# Designing a nanobody against a cupin domain

A surface that mixes charged and oily groups poses a chemical problem: a binder gains by covering nonpolar side chains, but pays for every charge it takes out of water without supplying a partner. This site, on an (S)-ureidoglycine aminohydrolase cupin domain-containing protein from Alphaproteobacteria, sets acidic residues right beside aromatic ones.

Target sequence: MIAFPDIISSSIAAEDWEPFEVGEVHMLRDDGDGKLSAGFWRATPEQAQGSTKVPCHQNEIVYIIHGHLTVETSGGEIHELKAGSCASFLKGSVNTWTVNEPTLEFFVYS

Starting nanobody: QVQLQESGGGLVQAGGSLRLSCAVSGSISSNTVLGWYRQAPGKQREFVASINSGGTAYYRDSVKGRFTISRDNAKNTVYLQMNSLKPEDTAVYYCNAREVYEGTLRSGPRYWGQGTQVTVSS

Here is the predicted structure of the unmutated complex.
């Protein structure tokens, strides 16, 4: 039986980044119980190649450590997320993401 | 519900080979990334290799050239061929499935297997 630690820690200085569909991730908590997962994601504009329609399959909170994302809602509302920005996404939303510069974020799914 | 079952672990001498298998069952999309992670005693789990639905593989640097990940979509099975094994490869190896949704910059849910022990003796 896989055992998940009560406490797990990491930082942006971590070297263990796994390739992702776009960019890379470094997972912090990833137990697969559907309750909580979290990690760091990074990507460049070259990796993202323009705008991407992103459905939200879980509630998500992001914090932008550095970089610049543009997120457009299905209704046309534009959110510019830069270093220090937070955003909350409800499950079921579909938004269009643009990576404007090399970006690093912390994310939590719940 | 998605279930993952690893097999193929064991004890092997340094320089030897093992092939791990992971059977994936349950309702899973065709856009699934399958992968292998490992956890050595006293260490956190670390990425080893992954393969997307199109067959593109990714590896941690320390295993490149020694390990090969492959998948059989008809059997919903992922494999890890481990060659030139070293004592530092000793760990419990976990299979992982991650759903990927169209056009996503985001991960979907992840599912974990129970693990299979690999022990490499010097």
């Amino acid at each position: 039986m896989i055992a998940f630690p009560d406490i797990i820690s990491s930082s942006i200085a971590a070297e263990d980044w796994e390739p992702f569909e776009v960019g890379e991730v470094h997972m912090l908590r990833d137990d697969g119980d559907g309750k909580l997962s979290a990690g760091f994601w990074r990507a460049t504009p070259e990796q993202a190649q323009g705008s991407t329609k992103v459905p939200c399959h879980q509630n998500e909170i992001v914090y932008i450590i550095h970089g610049h994302l543009t997120v457009e809602t299905s209704g046309g509302e534009i959110h510019e997320l830069k270093a220090g920005s937070c955003a909350s996404f409800l499950k079921g939303s579909v938004n269009t993401w643009t990576v404007n510069e090399p970006t690093l974020e912390f994310f939590v799914y719940s | 519900q998605v279930q993952l079952q690893e097999s193929g672990g064991g004890l092997v001498q340094a320089g030897g080979s093992l092939r791990l298998s992971c059977a994936v069952s349950g309702s899973i999309s065709s856009n699934t990334v399958l992968g292998w992670y490992r956890q050595a005693p006293g260490k956190q789990r670390e990425f080893v290799a992954s393969i997307n639905s199109g067959g593109t593989a990714y590896y941690r640097d320390s295993v490149k050239g020694r390990f090969t990940i492959s998948r059989d979509n008809a059997k919903n099975t992922v494999y890890l061929q481990m060659n030139s094994l070293k004592p530092e490869d000793t760990a419990v190896y976990y299979c992982n499935a991650r759903e990927v949704y169209e056009g996503t910059l985001r991960s979907g849910p992840r599912y974990w297997g129970q693990g299979t022990q690999v022990t490499v003796s010097s």

All structures and effects on binding described here come from computational prediction, with no laboratory measurement behind them. Residues are numbered sequentially along each chain, not by an antibody scheme. Each trial is compared with the reference, the best design so far.

## 1. Position 105

Changing L to F at position 105 is expected to help, and the result becomes the reference. The leucine, in the binder's CDR3 loop, lies against target V22, W41, T52, V54 and W97. Phenylalanine keeps these neighbours and also reaches target A48 and V99, which suggests that the larger ring fills this mostly nonpolar pocket more completely.

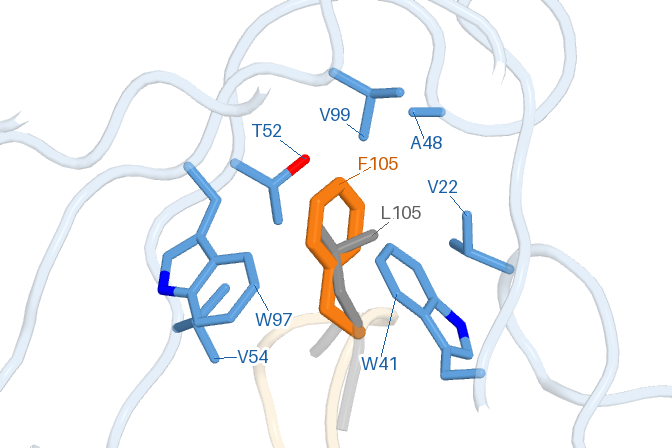
L (gray) to F (orange) at position 105, with target V22, W41, A48, T52, V54, W97 and V99 in blue. Each close-up shows one of several predicted models, with close polar atoms joined by dashes; the discussion ignores those that don't recur across predictions.

## 2. Position 104

With T to S at position 104, the design ranks about the same, so the reference stays. This CDR3 threonine only grazes target E21, V22 and T52, and serine is similarly loose beside target E21, V54 and P55. The methyl group appears to contribute little.

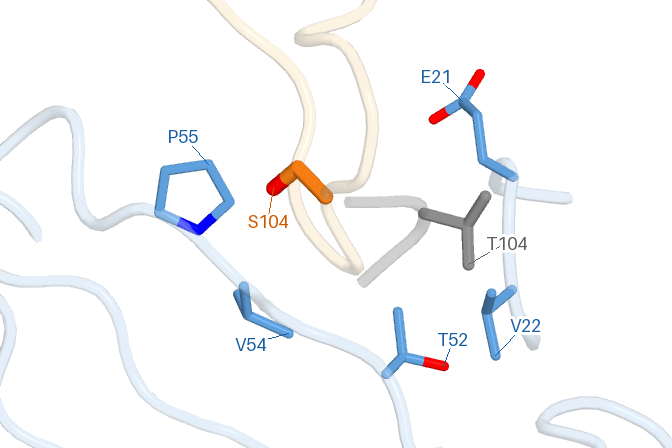
T to S at position 104, with target E21, V22, T52, V54 and P55.

## 3. Position 101

The substitution Y to K at position 101 ranks worse and is dropped. Either side chain at this CDR3 position rests on target H57, but binder F105 now loses touch with target A48 and V99. A flexible, charged lysine may support the loop less well than tyrosine does.

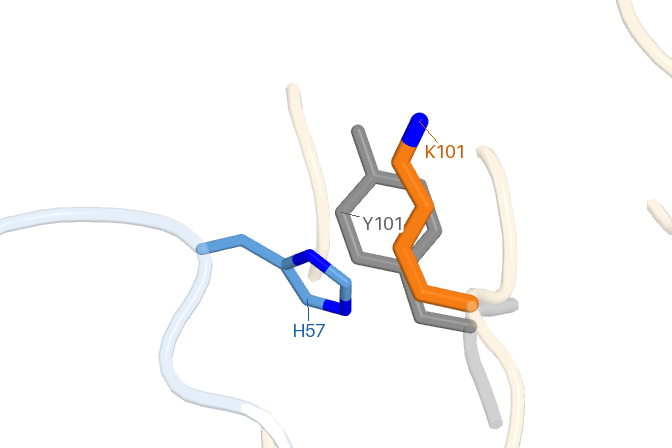
Y to K at position 101, with target H57.

## 4. Positions 104, 106 and 109

Together, T to S at position 104, R to K at position 106 and P to I at position 109 rank better, and all are carried forward. Binder R106 forms salt bridges with target E60 and E105 and lies against target W97 and Y109. Lysine keeps the bridges while settling among target F20, W41, F107 and Y109, so its charge meets acids and its carbon chain meets rings.

Binder position 104 remains marginal, and position 109 makes no lasting contact before or after. Binder S107 shifts from target F20 to Y109, and binder F105 loses target A48 and V99. Lysine is a plausible contributor, but its effect is not isolated.

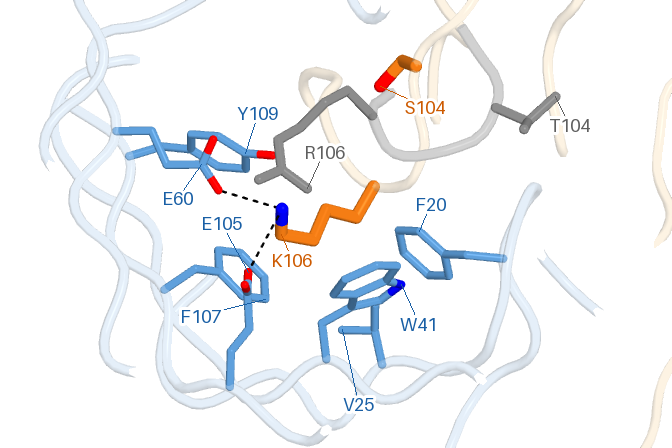
R to K at position 106 and T to S at position 104, with target F20, W41, E60, E105, F107 and Y109.

## 5. Position 107

Changing S to I at position 107 is expected to hurt, so serine stays. In this CDR3 position serine touches target Y109, whereas isoleucine also reaches target F20, V25, M27 and F107. However, binder R98 loses its salt bridge to target E21, binder F47 its backbone hydrogen bond to target D16, and binder K106 its contact with target W41. The branched side chain may gain its packing by displacing other parts of the interface.

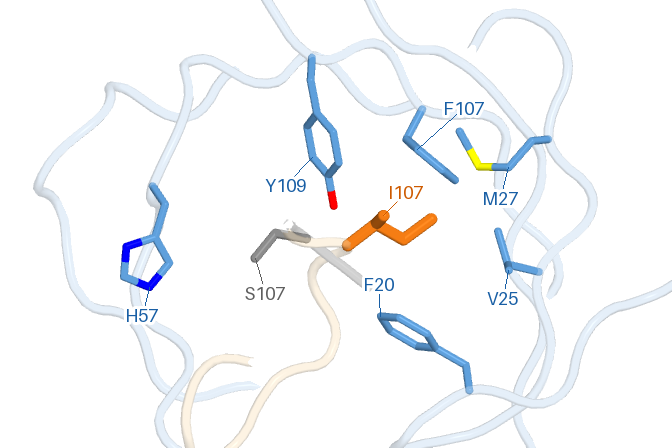
S to I at position 107, with target F20, V25, M27, F107 and Y109.

## 6. Positions 52, 57 and 105

The combination of N to S at position 52, A to P at position 57 and F to L at position 105 ranks worse and is discarded. Neither CDR2 position, 52 or 57, holds a steady contact before or after. Leucine keeps the ring's pocket neighbours and makes a backbone hydrogen bond with target V22, while binder K106 loses target Y109. The result agrees with trial 1, although the CDR2 substitutions may share the blame.

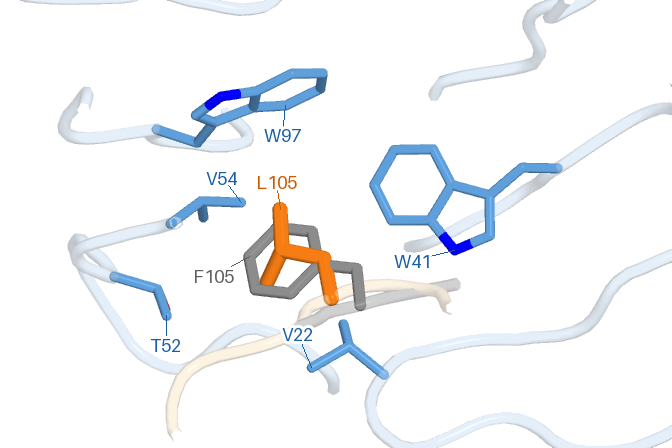
F to L at position 105, with target V22, W41, T52, V54 and W97.

## 7. Position 101

The design ranks worse with Y to I at position 101, and tyrosine is retained. Isoleucine still meets target H57, but binder W112 loses its hydrogen bond to the backbone of target D30. Branching next to the backbone may suit the loop poorly, though the local contacts do not show why.

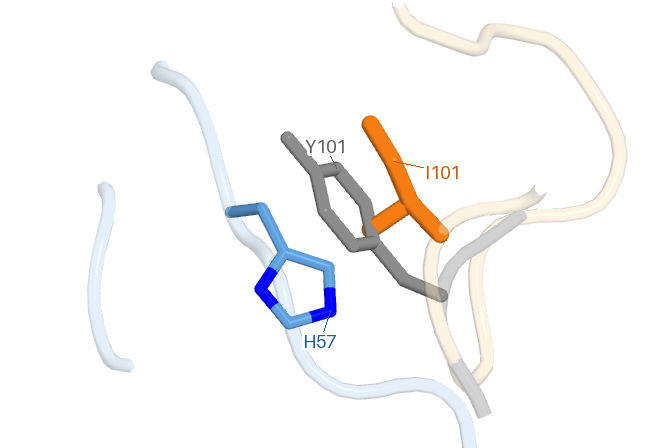
Y to I at position 101, with target H57.

## 8. Positions 33, 58 and 108

Combining V to D at position 33, Y to L at position 58 and G to Y at position 108 ranks far worse, and none is kept. In CDR1, position 33 gives up a faint contact with target E21, while position 58 in CDR2 stays on target P19. Binder G108 only brushes target Q58, whereas tyrosine lies against target F20, M27 and D30 and hydrogen bonds to the last. Binder R98 switches its salt bridge from target E21 to E18.

An added acid near an acidic surface could be costly, as could the loss of glycine's flexibility, but the trial cannot separate them.

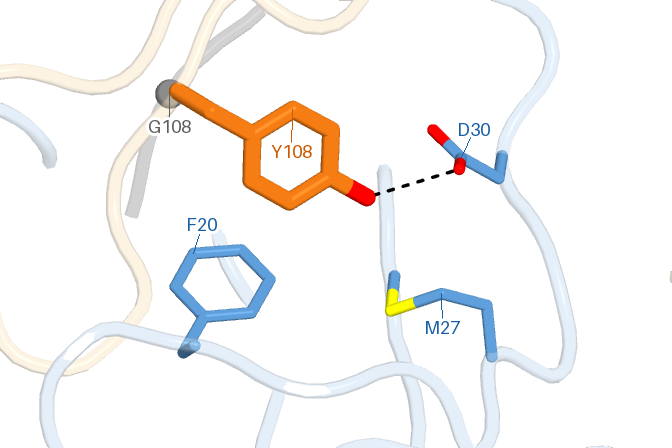
G to Y at position 108, with target F20, M27 and D30.

## 9. Position 98

On its own, R to M at position 98 is expected to hurt, leaving the reference unchanged. This CDR3 arginine rests on target F20 and pairs with target E21. Methionine preserves only the F20 contact, apparently offering nothing to make up for the salt bridge.

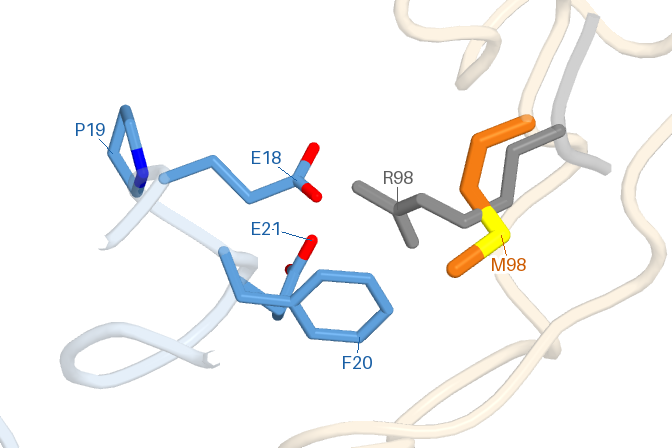
R to M at position 98, with target E18, P19, F20 and E21.

## 10. Positions 104, 107 and 110

A design with S to K at position 104, S to I at position 107 and R to K at position 110 ranks far worse and is set aside. Binder K104, like serine, hardly engages the target. Binder I107 trades target Y109 for F20, V25 and M27, and binder R98 again loses target E21. In CDR3, R110 bridges target E18 and D30, but lysine holds only D30, perhaps because it lacks arginine's broad charged head. Isoleucine ranks worse alone, so it probably explains part of the drop.

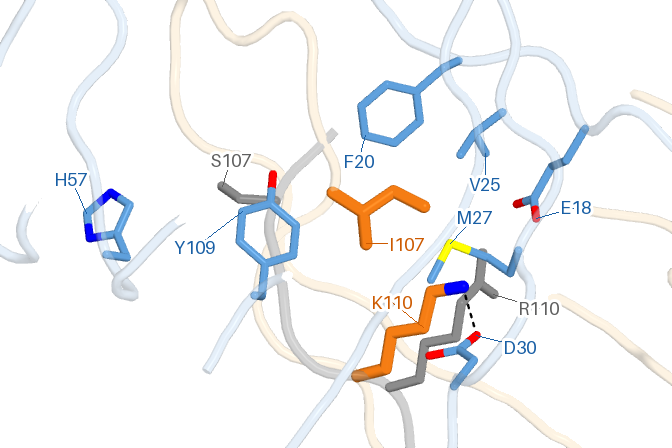
R to K at position 110 and S to I at position 107, with target E18, F20, V25, M27, D30 and Y109.

## 11. Position 107

The substitution S to D at position 107 ranks better and joins the reference. Aspartate keeps serine's contact with target Y109 and adds a hydrogen bond to target Q58. Nearby, binder Y101 now reaches that glutamine too, and binder K106 hydrogen bonds to target Y109. A short hydrogen bond acceptor seems to organize this polar patch in a way that isoleucine cannot.

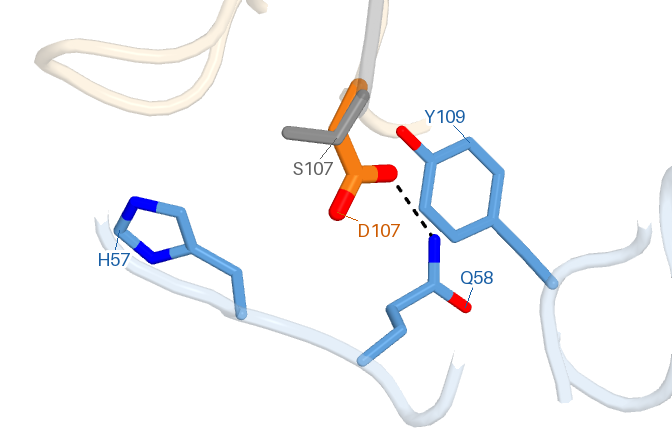
S to D at position 107, with target H57, Q58 and Y109.

## 12. Position 101

On this new reference, Y to K at position 101 is expected to hurt and is not adopted. Tyrosine covers target H57 and Q58, but lysine touches only H57. Binder D107 also loses target Q58, and binder F105 its backbone hydrogen bond with target V22. As in trial 3, the disturbance seems to spread along CDR3.

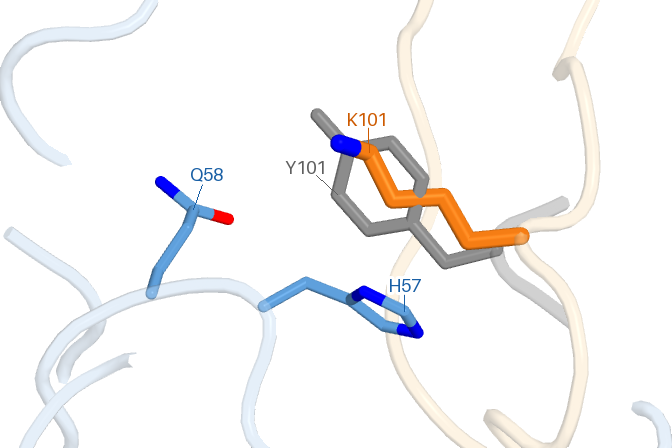
Y to K at position 101, with target H57 and Q58.

## 13. Position 104

Changing S to N at position 104 ranks far worse, so serine remains. Neither side chain does more than skim the target. The losses lie elsewhere: binder R45 leaves target F4, binder Y101 leaves target Q58, and the backbone of binder E102 no longer hydrogen bonds to target H57. Asparagine may alter the loop's shape, although its own contacts do not explain so large an effect.

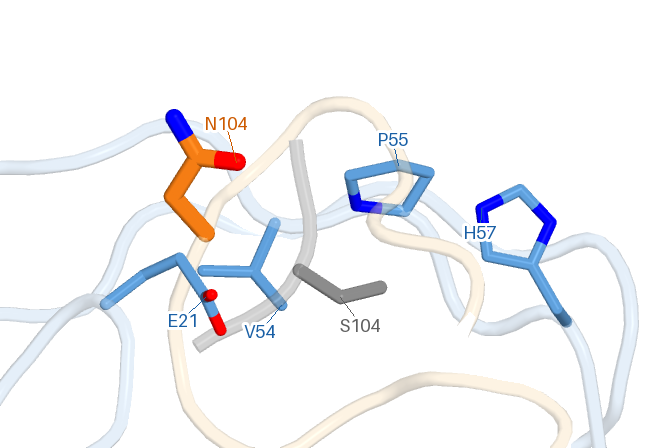
S to N at position 104, with target E21, V54, P55 and H57.

## 14. Positions 98, 101 and 103

Taken together, R to V at position 98, Y to F at position 101 and G to H at position 103 are expected to hurt greatly, and the reference stands. Valine keeps target F20 but cannot form the salt bridge to E21. Phenylalanine keeps target H57 but loses Q58. Histidine presses on target P55, which glycine only brushes. Lost contacts and a less flexible CDR3 are both possible causes.

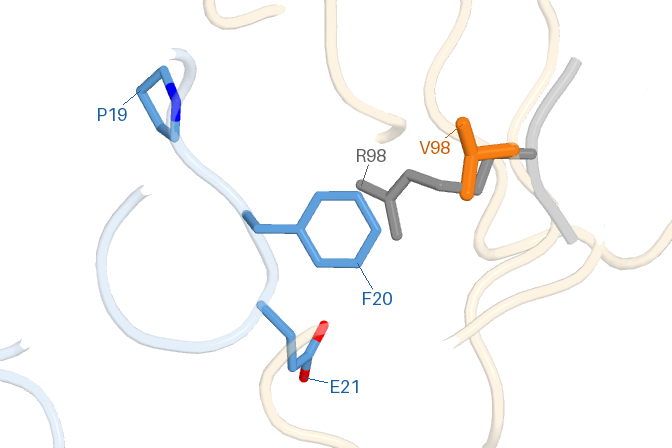
R to V at position 98, with target P19, F20 and E21.

## 15. Position 104

With S to P at position 104, the design ranks worse and is not kept. Proline engages the target more closely than serine, lying against V22 and T52 with a backbone hydrogen bond to V22. Yet binder Y101 loses target Q58, and the backbones of binder E102 and F105 lose hydrogen bonds to target H57 and E21, respectively. The overlap with trial 13 suggests that this position matters through loop geometry.

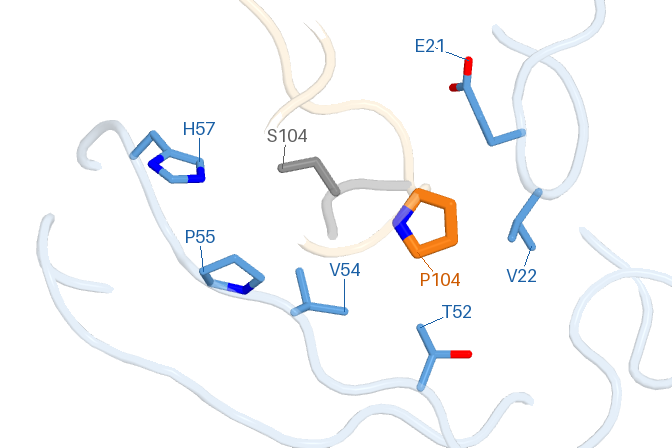
S to P at position 104, with target E21, V22, T52, V54, P55 and H57.

## 16. Position 101

The substitution Y to Q at position 101 is expected to hurt, so the reference is unchanged. Glutamine stays against target H57 but misses Q58. Like lysine, it is flexible and polar at the tip, and may offer the histidine a poorer packing surface.

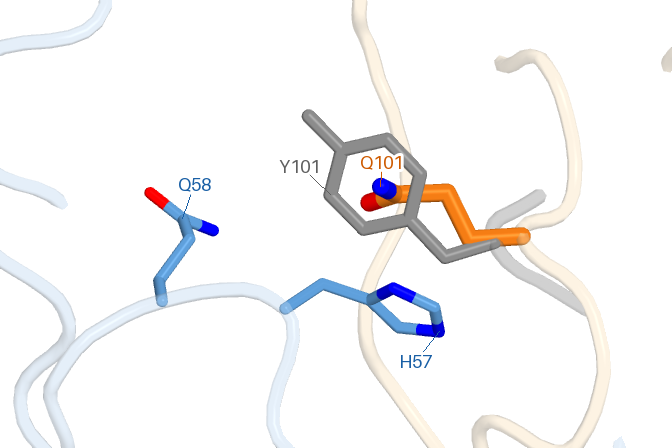
Y to Q at position 101, with target H57 and Q58.

## 17. Position 101

Changing Y to L at position 101 leaves the ranking about level, and tyrosine stays. Leucine also touches only target H57, so contact with Q58 appears dispensable here. Binder Y37 gains packing with target E18 and binder Y58 a hydrogen bond to the backbone of target W17, while binder K106 loses target F20. Leucine may supply enough nonpolar surface without isoleucine's branching next to the backbone.

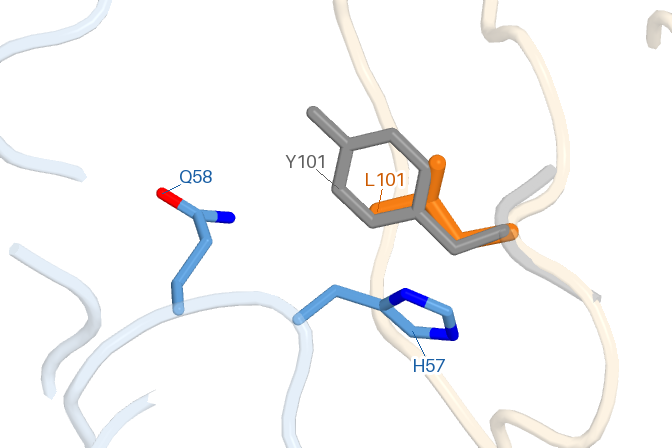
Y to L at position 101, with target H57 and Q58.

## 18. Position 98

The design with R to Y at position 98 ranks better and becomes the reference. Tyrosine keeps target F20 and gives up the salt bridge to E21. Among the surrounding shifts, binder V33 gains target F20 and binder S50 gains target E18, while binder V100 leaves target E21. Since methionine loses the same bridge and ranks worse, the aromatic ring probably compensates through a better fit around target F20.

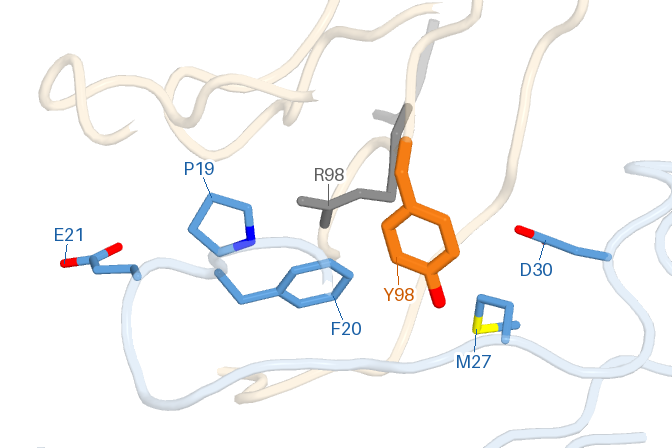
R to Y at position 98, with target P19, F20, E21, M27 and D30.

## 19. Positions 56, 106 and 107

Jointly, T to A at position 56, K to R at position 106 and D to M at position 107 rank worse and are dropped. In CDR2, alanine nearly loses threonine's contact with target P19. Arginine keeps the salt bridges to target E60 and E105 and gains W97, but loses the packing and hydrogen bond with Y109. Methionine lies against target H57, Q58, E60 and Y109 without aspartate's hydrogen bonds. Those missing bonds may matter, but no substitution is isolated.

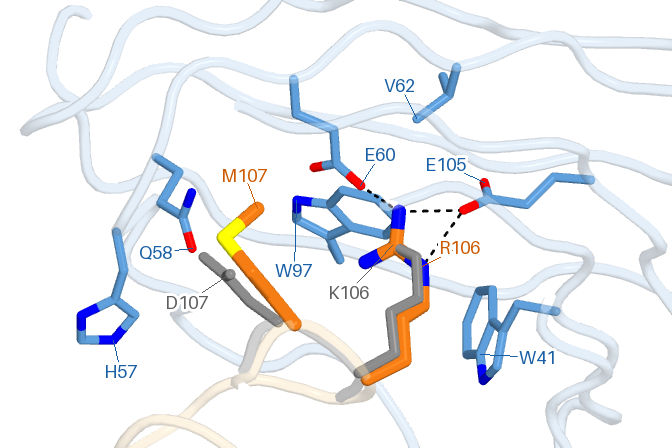
K to R at position 106 and D to M at position 107, with target W41, H57, Q58, E60, W97 and E105.

## What this target wants from a binder

The best design comes from trial 18 and ranks far better than the start, with a confidently predicted interface. It carries the new residues Y98, S104, F105, K106, D107 and I109.

Final sequence: QVQLQESGGGLVQAGGSLRLSCAVSGSISSNTVLGWYRQAPGKQREFVASINSGGTAYYRDSVKGRFTISRDNAKNTVYLQMNSLKPEDTAVYYCNAYEVYEGSFKDGIRYWGQGTQVTVSS

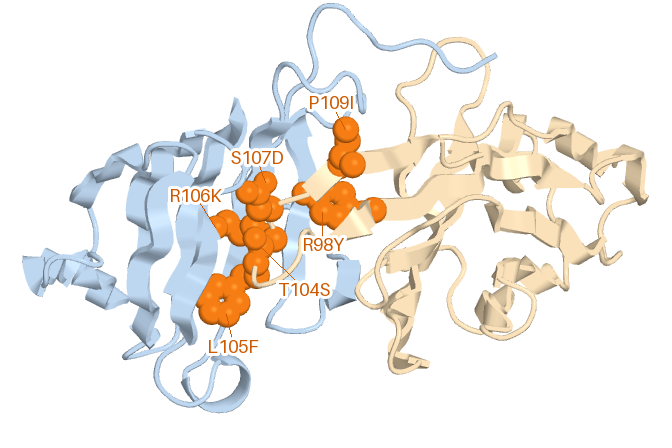
The final complex, with the target pale blue, the binder pale orange and side chains that differ from the start as orange spheres.

The predictions favor a CDR3 that matches the target patch by patch. Binder position 105 suits an aromatic ring in the pocket lined by target W41 and W97. Position 106 carries a positive charge to target E60 and E105, with lysine preferred, though only in combined trials. Position 107 suits aspartate beside target H57 and Q58, and position 98 suits tyrosine against target F20. Tyrosine or leucine serves at 101, and serine or threonine at 104.

Around this core, binder R110 pairs with target E18 and D30, and CDR2 covers target P19. In the framework, Y37, F47 and R60 meet the target's D16 to E18 stretch, while R45, Y94 and W112 hold its N terminus. No trial varies these framework residues.

The predictions disfavor isoleucine at binder position 107, methionine at 98, asparagine or proline at 104, and lysine, glutamine or isoleucine at 101. Extra contact alone is not enough: they favor side chains that suit their immediate partners and appear to leave the rest of the loop well seated.